User: The target is acylphosphatase from Erysipelothrix sp.: MKKLRIYVSGRVQGVGFRYTTYNLAHEIGNLGGLVRNLSDGRVYIEVTGHDIHVTKFLNALETSHSVVAQVDNIEVIEDPDIIVTDKFRIEGY
The starting nanobody, numbered sequentially along its chain, is: QVQLVESGGGLVQAGGSLRLSCAASGSTISNRWMGWYRQAPGKQRELVAAITGAGVTGYADSVKGRFTLSRDNAKNTVYLQMNSLKPEDTAVYYCNVGYKDSYWGQGTQVTVSS

A model of the two together, with the target as the first chain:
Amino acid sequence: MKKLRIYVSGRVQGVGFRYTTYNLAHEIGNLGGLVRNLSDGRVYIEVTGHDIHVTKFLNALETSHSVVAQVDNIEVIEDPDIIVTDKFRIEGY
Amino acid sequence: QVQLVESGGGLVQAGGSLRLSCAASGSTISNRWMGWYRQAPGKQRELVAAITGAGVTGYADSVKGRFTLSRDNAKNTVYLQMNSLKPEDTAVYYCNVGYKDSYWGQGTQVTVSS
Repeated sequence: MKKLRIYVSGRVQGVGFRYTTYNLAHEIGNLGGLVRNLSDGRVYIEVTGHDIHVTKFLNALETSHSVVAQVDNIEVIEDPDIIVTDKFRIEGY
Repeated sequence: QVQLVESGGGLVQAGGSLRLSCAASGSTISNRWMGWYRQAPGKQRELVAAITGAGVTGYADSVKGRFTLSRDNAKNTVYLQMNSLKPEDTAVYYCNVGYKDSYWGQGTQVTVSS
């Protein structure tokens, strides 16, 4: 079981990035967590799941881009205190 | 264009160890996805170990705790240290760069005898 806090910097707010993140998590499957915007312009993600699933998710984030969204940096922190959930959800602004 | 050469396979008794290498040329592999896959006869190819561009490693449950992936950027090479090998680990092992990349070498055979 891998438990990560992820901070994504770049042009990632107001560009559909939270929905892209949500869709990636569901396409990979068997992931829990959340995605939300932070007041400093970053996107915050918690993700829990089996190693290979979480690793695929993180790679999909690193390579995720659209006409308007651009990921400049991803900071990843392991945190064993994250509560494991069976669903991945979008949190509001 | 990236060229990948796998090496280090061979015959080993159960409980033994092998270290596989994947040497890359034509482009640097730092900050890129690298994955080790295996395919046993009559089975689908499966991902067993990976490292993301951000440096996060992940392992399939069947090999976690026994296999260790590492990357040496100076040598442009990724390694798979395989310990406590089991007959079930017998397969051709392939490395891949760039996730879903179609570039595959010929692989390196690992055979674990009981």

Reply: All structures and binding effects here are a model's predictions, presumably reasonable guesses, rather than measurements.

User: If we swap V56P and T57Q into CDR2, does the binder hold the target any differently?

Reply: Yes, its predicted hold is far weaker, with no reliable pose. Binder Val56 packed against target Lys2 and Leu58, and Thr57's backbone hydrogen-bonded to Lys2. Proline may distort that stretch, though either substitution could be responsible.

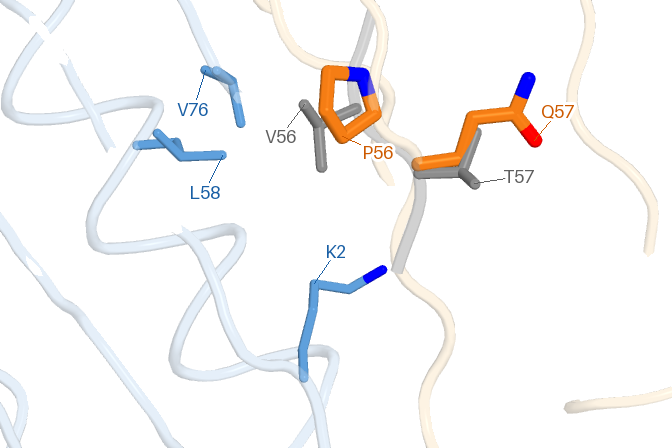
V56P and T57Q near target Lys2, Leu58 and Val76, with old side chains gray, new ones orange and target residues blue. Here and below, any dashes link polar atoms that lie close in one sampled model; the text counts only contacts that most of the models share.

User: Describe the binding consequence of G58R with Y59Q.

Reply: Decline, predicted to be large. These CDR2 residues only grazed target Asp51 and Ile52, with Gly58 also near Thr55, yet the mutant cannot be placed confidently. Arginine may need room that glycine did not.

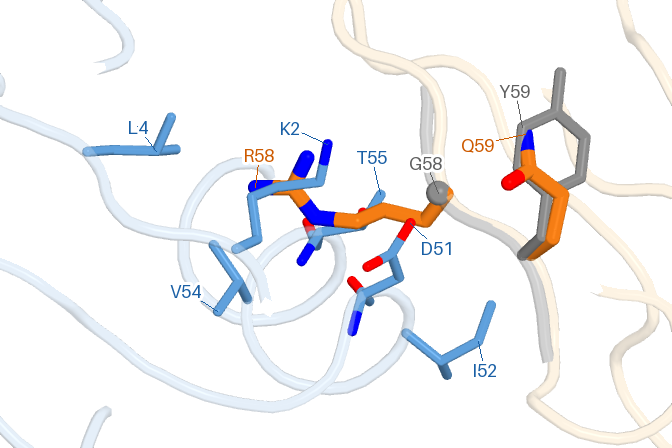
G58R and Y59Q overlaid on the parent's pose, near target Asp51, Ile52 and Thr55.

User: Does A54L with T57S weaken binding?

Reply: No, it greatly strengthens predicted binding, and this mutant becomes the parent sequence. In CDR2, Leu54 keeps alanine's backbone hydrogen bond to target Glu62 and adds packing against Glu62 and the strand residue Ile74. Ser57 keeps the backbone bond to Lys2, while binder Thr52 loses its packing on Thr55. Leucine's longer hydrophobic reach plausibly helps, but its share is not isolated.

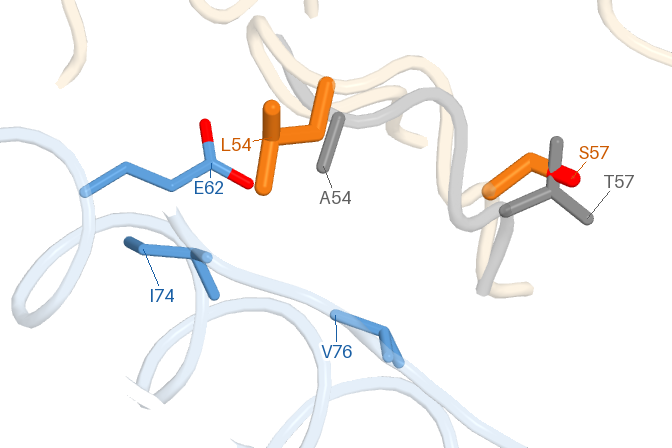
A54L and T57S with target Glu62, Ile74 and Val76.

User: If we swap in T52V and V56I, does the hold change?

Reply: Yes, it is predicted to hold better, and both substitutions join the parent sequence. Binder Thr52 packed on the target helix at Leu58 and Asn59 and hydrogen-bonded to Glu62. Valine gives up that bond but packs on all three, plus Thr55. Ile56 keeps valine's contact with target Leu58 and also reaches Val76. The added nonpolar contact seems to outweigh the lost bond.

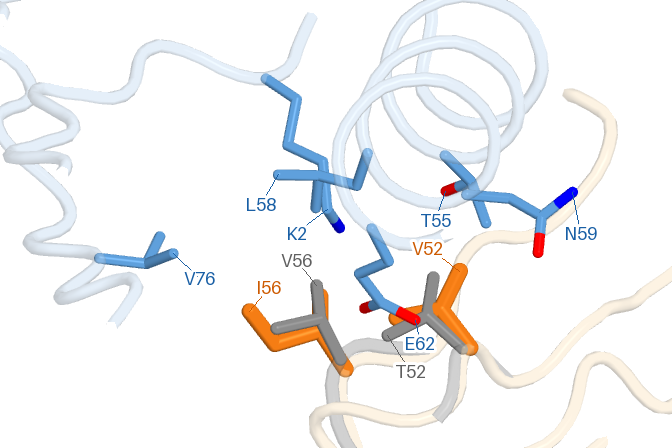
T52V and V56I with target Thr55, Leu58, Asn59, Glu62 and Val76.

User: What follows from I56Y with K100I?

Reply: Decline, as modelled. Tyr56 retains target Leu58, gains Leu4 and Thr55, and hydrogen-bonds to Asp51, but loses Val76. Binder Ser57's bond to Lys2 also disappears, perhaps because the ring shifts the loop. In CDR3, Lys100 brushed target Glu27, whereas isoleucine makes no lasting contact. New contacts need not repay lost ones.

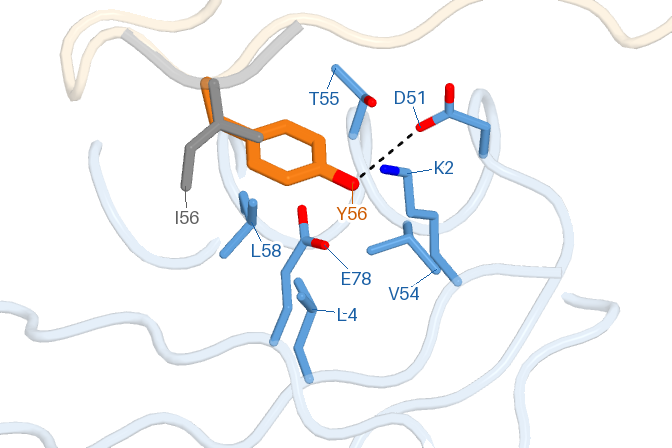
I56Y among target Lys2, Leu4, Asp51, Thr55 and Leu58.

User: Does V52I with L54R weaken binding?

Reply: Yes, sharply, in the prediction, and no dependable pose remains. Binder Val52 lay against the target helix, where an extra methyl group may crowd. Arginine could in principle pair with target Glu62, but it replaces the leucine that also packed on hydrophobic Ile74.

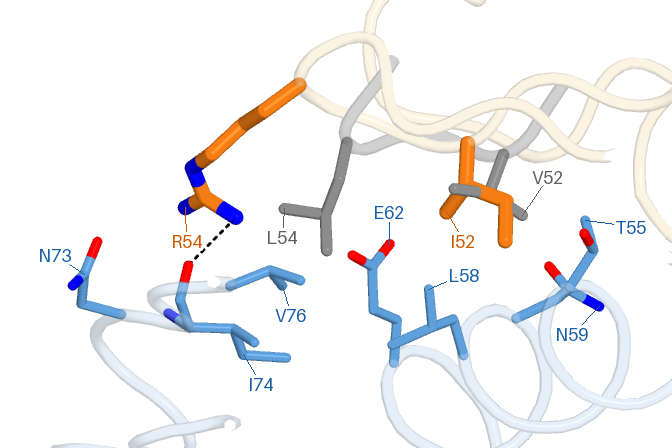
V52I and L54R near target Leu58, Glu62 and Ile74.

User: With W33H and V52Y swapped in, is the hold any different?

Reply: Yes, the computed hold is much poorer and the placement uncertain. Trp33, in CDR1, covered target Thr55, Lys56 and Asn59. Histidine offers a smaller, more polar surface, while tyrosine probably overfills Val52's space on the same helix.

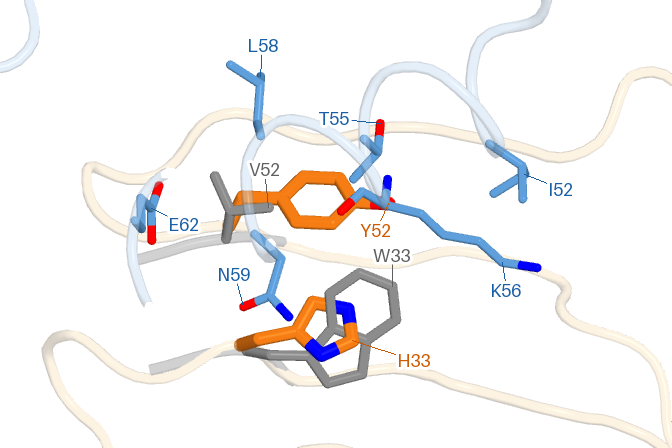
W33H and V52Y overlaid on the parent's pose, near target Thr55, Lys56, Leu58 and Asn59.

User: Give me a verdict on W33F with L54A.

Reply: Decline, a steep one by prediction, without a trustworthy pose. Phenylalanine is aromatic but covers less than binder Trp33, and alanine lacks Leu54's reach toward target Ile74. The starting design had a pose with Ala54, which casts some suspicion on losing tryptophan.

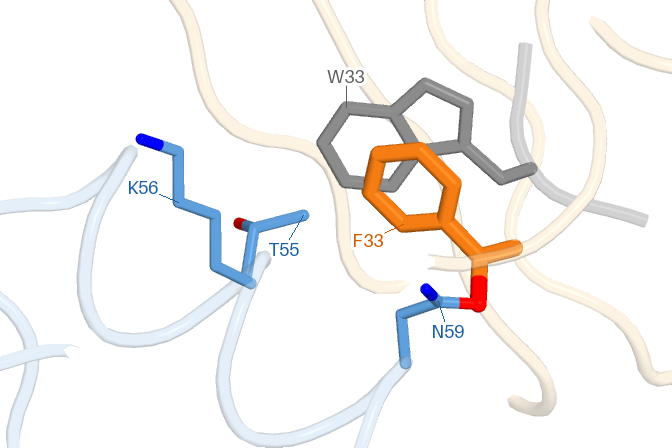
W33F beside target Thr55, Lys56 and Asn59.

User: Does S57Y with G58H weaken binding?

Reply: Yes, predicted binding falls a long way, and the model settles on no pose. Binder Ser57 bonded to target Lys2 through its backbone, and Gly58 skimmed Lys2, Asp51, Ile52 and Thr55. Two rings may prevent that close approach.

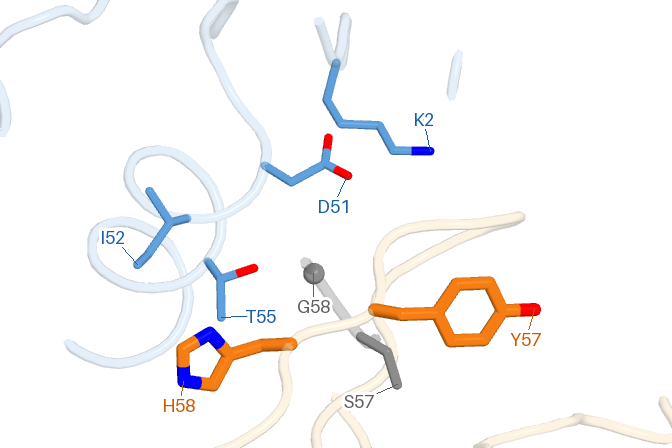
S57Y and G58H near target Lys2, Asp51, Ile52 and Thr55.

User: If we swap in A50V and G58H, does it hold differently?

Reply: Yes, it is expected to hold far less well, with no convincing pose. Both CDR2 residues lightly touched target Thr55, and both grow here. Their light contact may reflect tight clearance rather than spare room.

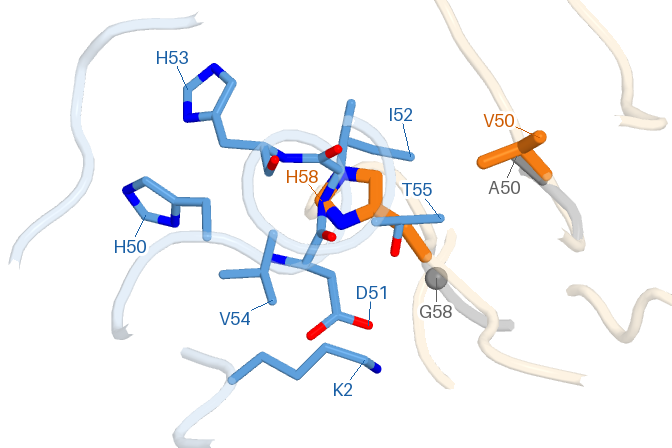
A50V and G58H overlaid on the parent's pose, near target Asp51, Ile52 and Thr55.

User: Sum up the binding consequence of W33I with V52T.

Reply: A large predicted decline, leaving the pose unresolved. Isoleucine lacks binder Trp33's broad face for target Thr55, Lys56 and Asn59. Threonine at binder position 52 supported a pose in earlier designs, so the missing ring is the likelier cause.

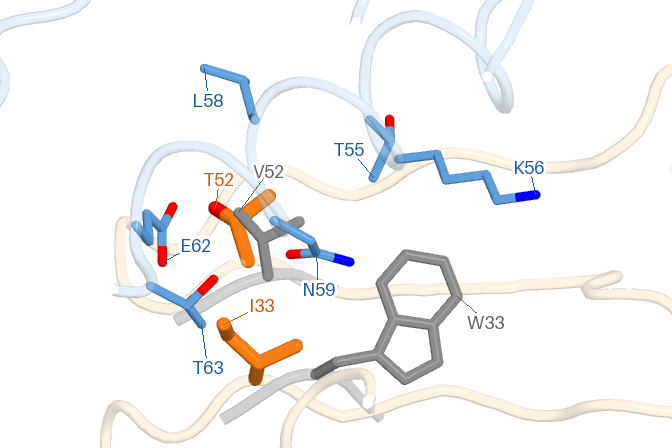
W33I and V52T along target Thr55, Lys56, Leu58, Asn59 and Glu62.

User: Does V52I with S57E weaken binding?

Reply: Yes, heavily, according to the model, which finds no firm pose. Isoleucine may again crowd binder Val52's site on the helix. Glutamate might seem suited to target Lys2, but Ser57's bond there used the backbone, so a charge need not help.

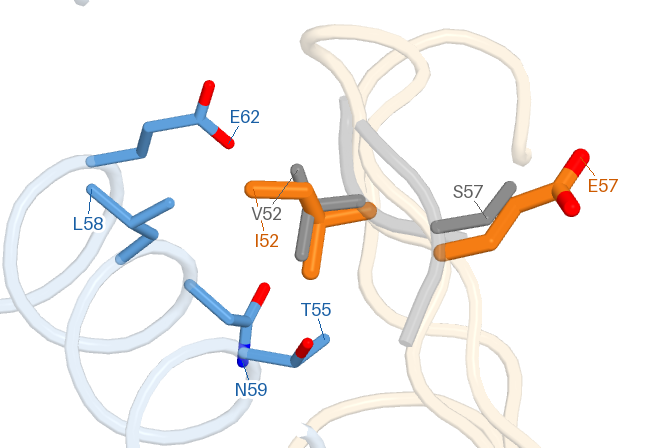
V52I and S57E with target Thr55, Leu58, Asn59 and Glu62.

User: Do S57L and Y59Q alter the hold?

Reply: Yes, the predicted hold drops greatly and no pose is convincing. In the parent sequence, binder Ser57 and Tyr59 make backbone hydrogen bonds to target Lys2 and Asp51, respectively. New side chains could in principle preserve both, so the contacts do not explain this result.

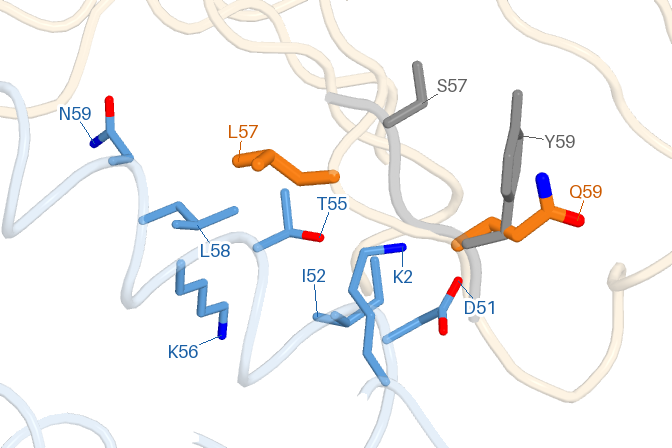
S57L and Y59Q overlaid on the parent's pose, near target Lys2, Asp51 and Ile52.

User: A verdict on L54I with S57Q?

Reply: Decline, in the prediction. The backbone bonds to target Glu62 and Lys2 both survive. Ile54 still packs on Glu62 but touches Val76 instead of Ile74, and binder Ile56 loses its own Val76 contact. Branching nearer the backbone may disturb how these neighbors share the target strand, though Gln57 could contribute.

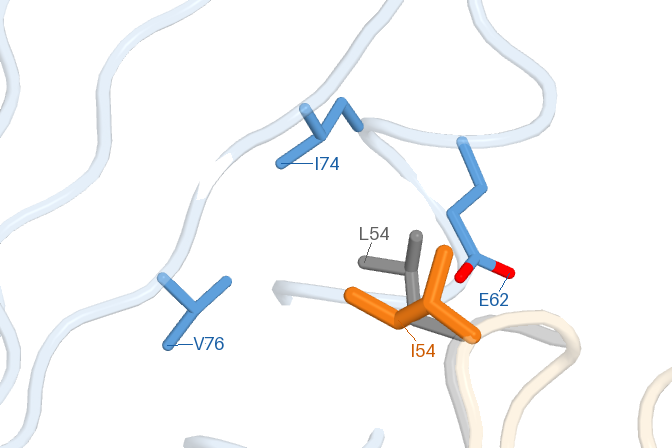
L54I beside target Glu62, Ile74 and Val76.

User: Does S57I with G58S weaken binding?

Reply: Yes, the modelled loss is large, with no secure pose. Even serine adds bulk where binder Gly58 skirted the target helix, and it restricts the backbone more. Isoleucine may also disturb position 57's bond to target Lys2.

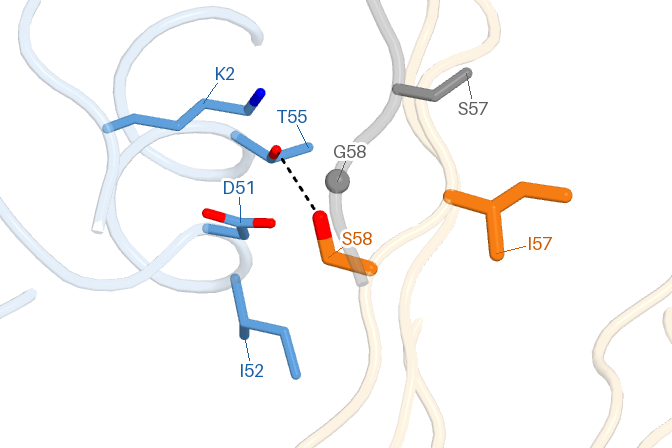
S57I and G58S near target Lys2, Asp51, Ile52 and Thr55.

User: If we swap in G53A and G58I, does the hold change?

Reply: Yes, it is predicted to be much weaker, and the placement is unreliable. Binder Gly53 made a backbone hydrogen bond to target Glu62, and Gly58 lay close to the helix. Replacing both glycines may hinder CDR2's shape or its approach.

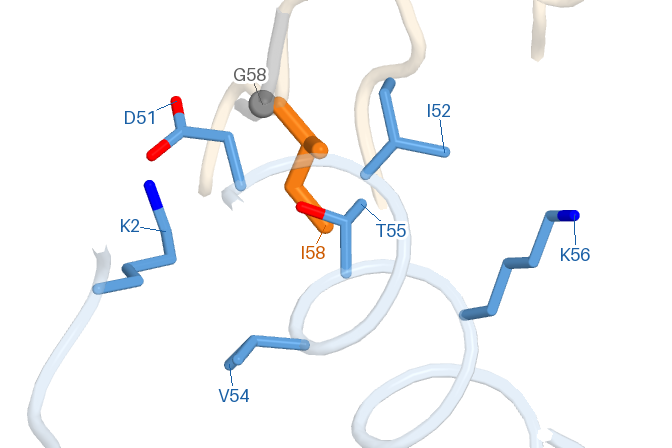
G58I overlaid on the parent's pose, near target Lys2, Asp51, Ile52 and Thr55.

User: What is the binding consequence of V52N with S57R, briefly?

Reply: A severe predicted decline, with no clear pose. Asparagine puts a polar amide where binder Val52 packed against target Leu58 and its neighbors. Arginine adds positive charge near target Lys2, which may repel it.

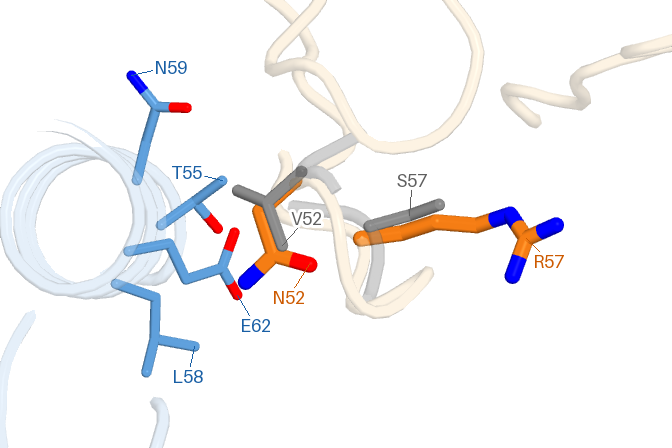
V52N and S57R with target Thr55, Leu58, Asn59 and Glu62.

User: Does I56E with Y59L weaken binding?

Reply: Yes, computed binding is far weaker, and no pose stands out. Binder Ile56 sat against target Leu58 and Val76, a hydrophobic patch probably ill suited to a carboxylate. Leucine may also unsettle position 59's backbone bond to target Asp51.

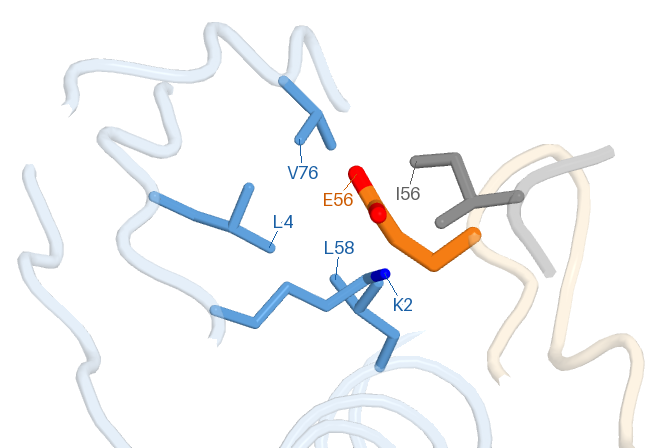
I56E overlaid on the parent's pose, near target Lys2, Leu4, Leu58 and Val76.

User: With V52K and G58R swapped in, does it hold differently?

Reply: Yes, the predicted hold is far worse, without a credible pose. Long, charged side chains replace binder Val52 and Gly58, both close to the target helix. Crowding and burial of charge could outweigh any attraction to target Glu62 or Asp51.

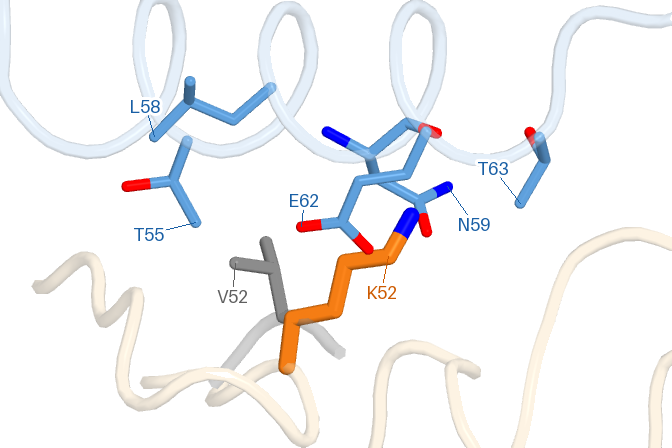
V52K overlaid on the parent's pose, near target Thr55, Leu58, Asn59 and Glu62.

User: Which design is best overall?

Reply: The one carrying T52V, A54L, V56I and T57S. Its predicted binding is far better than the start's, with a moderately confident interface.

Its sequence is: QVQLVESGGGLVQAGGSLRLSCAASGSTISNRWMGWYRQAPGKQRELVAAIVGLGISGYADSVKGRFTLSRDNAKNTVYLQMNSLKPEDTAVYYCNVGYKDSYWGQGTQVTVSS

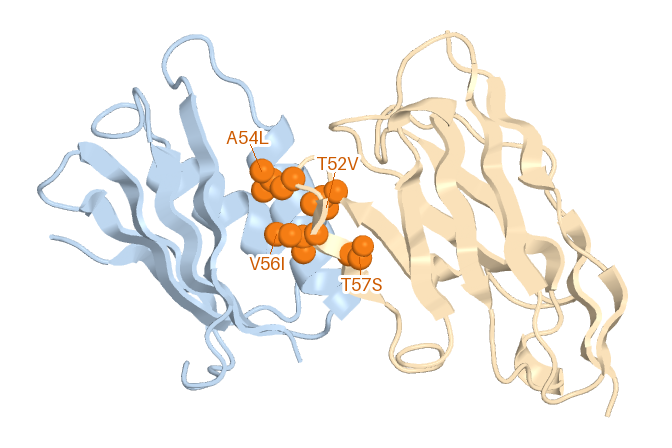
The final complex, with the target pale blue, the binder pale orange and side chains changed from the start as orange spheres.

User: What does this target want from a binder?

Reply: The predictions favor close packing on the target helix from Asp51 to Glu62 and the strands beside it, mainly through CDR2. They prefer compact valine at binder position 52 against the helix, leucine at 54 reaching target Ile74, and isoleucine at 56 bridging target Leu58 and Val76. Binder Trp33 supplies a broad aromatic face over target Thr55, Lys56 and Asn59.

Backbone hydrogen bonds run from binder Gly53 and Leu54 to target Glu62, from Ser57 to target Lys2, and from Tyr59 to target Asp51. Around the edge, framework Leu47 packs on target Ile52, Asp61 hydrogen-bonds to target His50, and Lys64 forms a salt bridge with target Asp51. CDR3 Tyr99 rests on target Lys56.

The predictions also favor keeping binder positions 50, 53, 57 and 58 small, especially Gly58. They disfavor shrinking Trp33, enlarging Val52, replacing Tyr59, or putting charge at 52, 54, 56 or 57. Because every mutant pairs two substitutions, these single-position preferences remain inferences.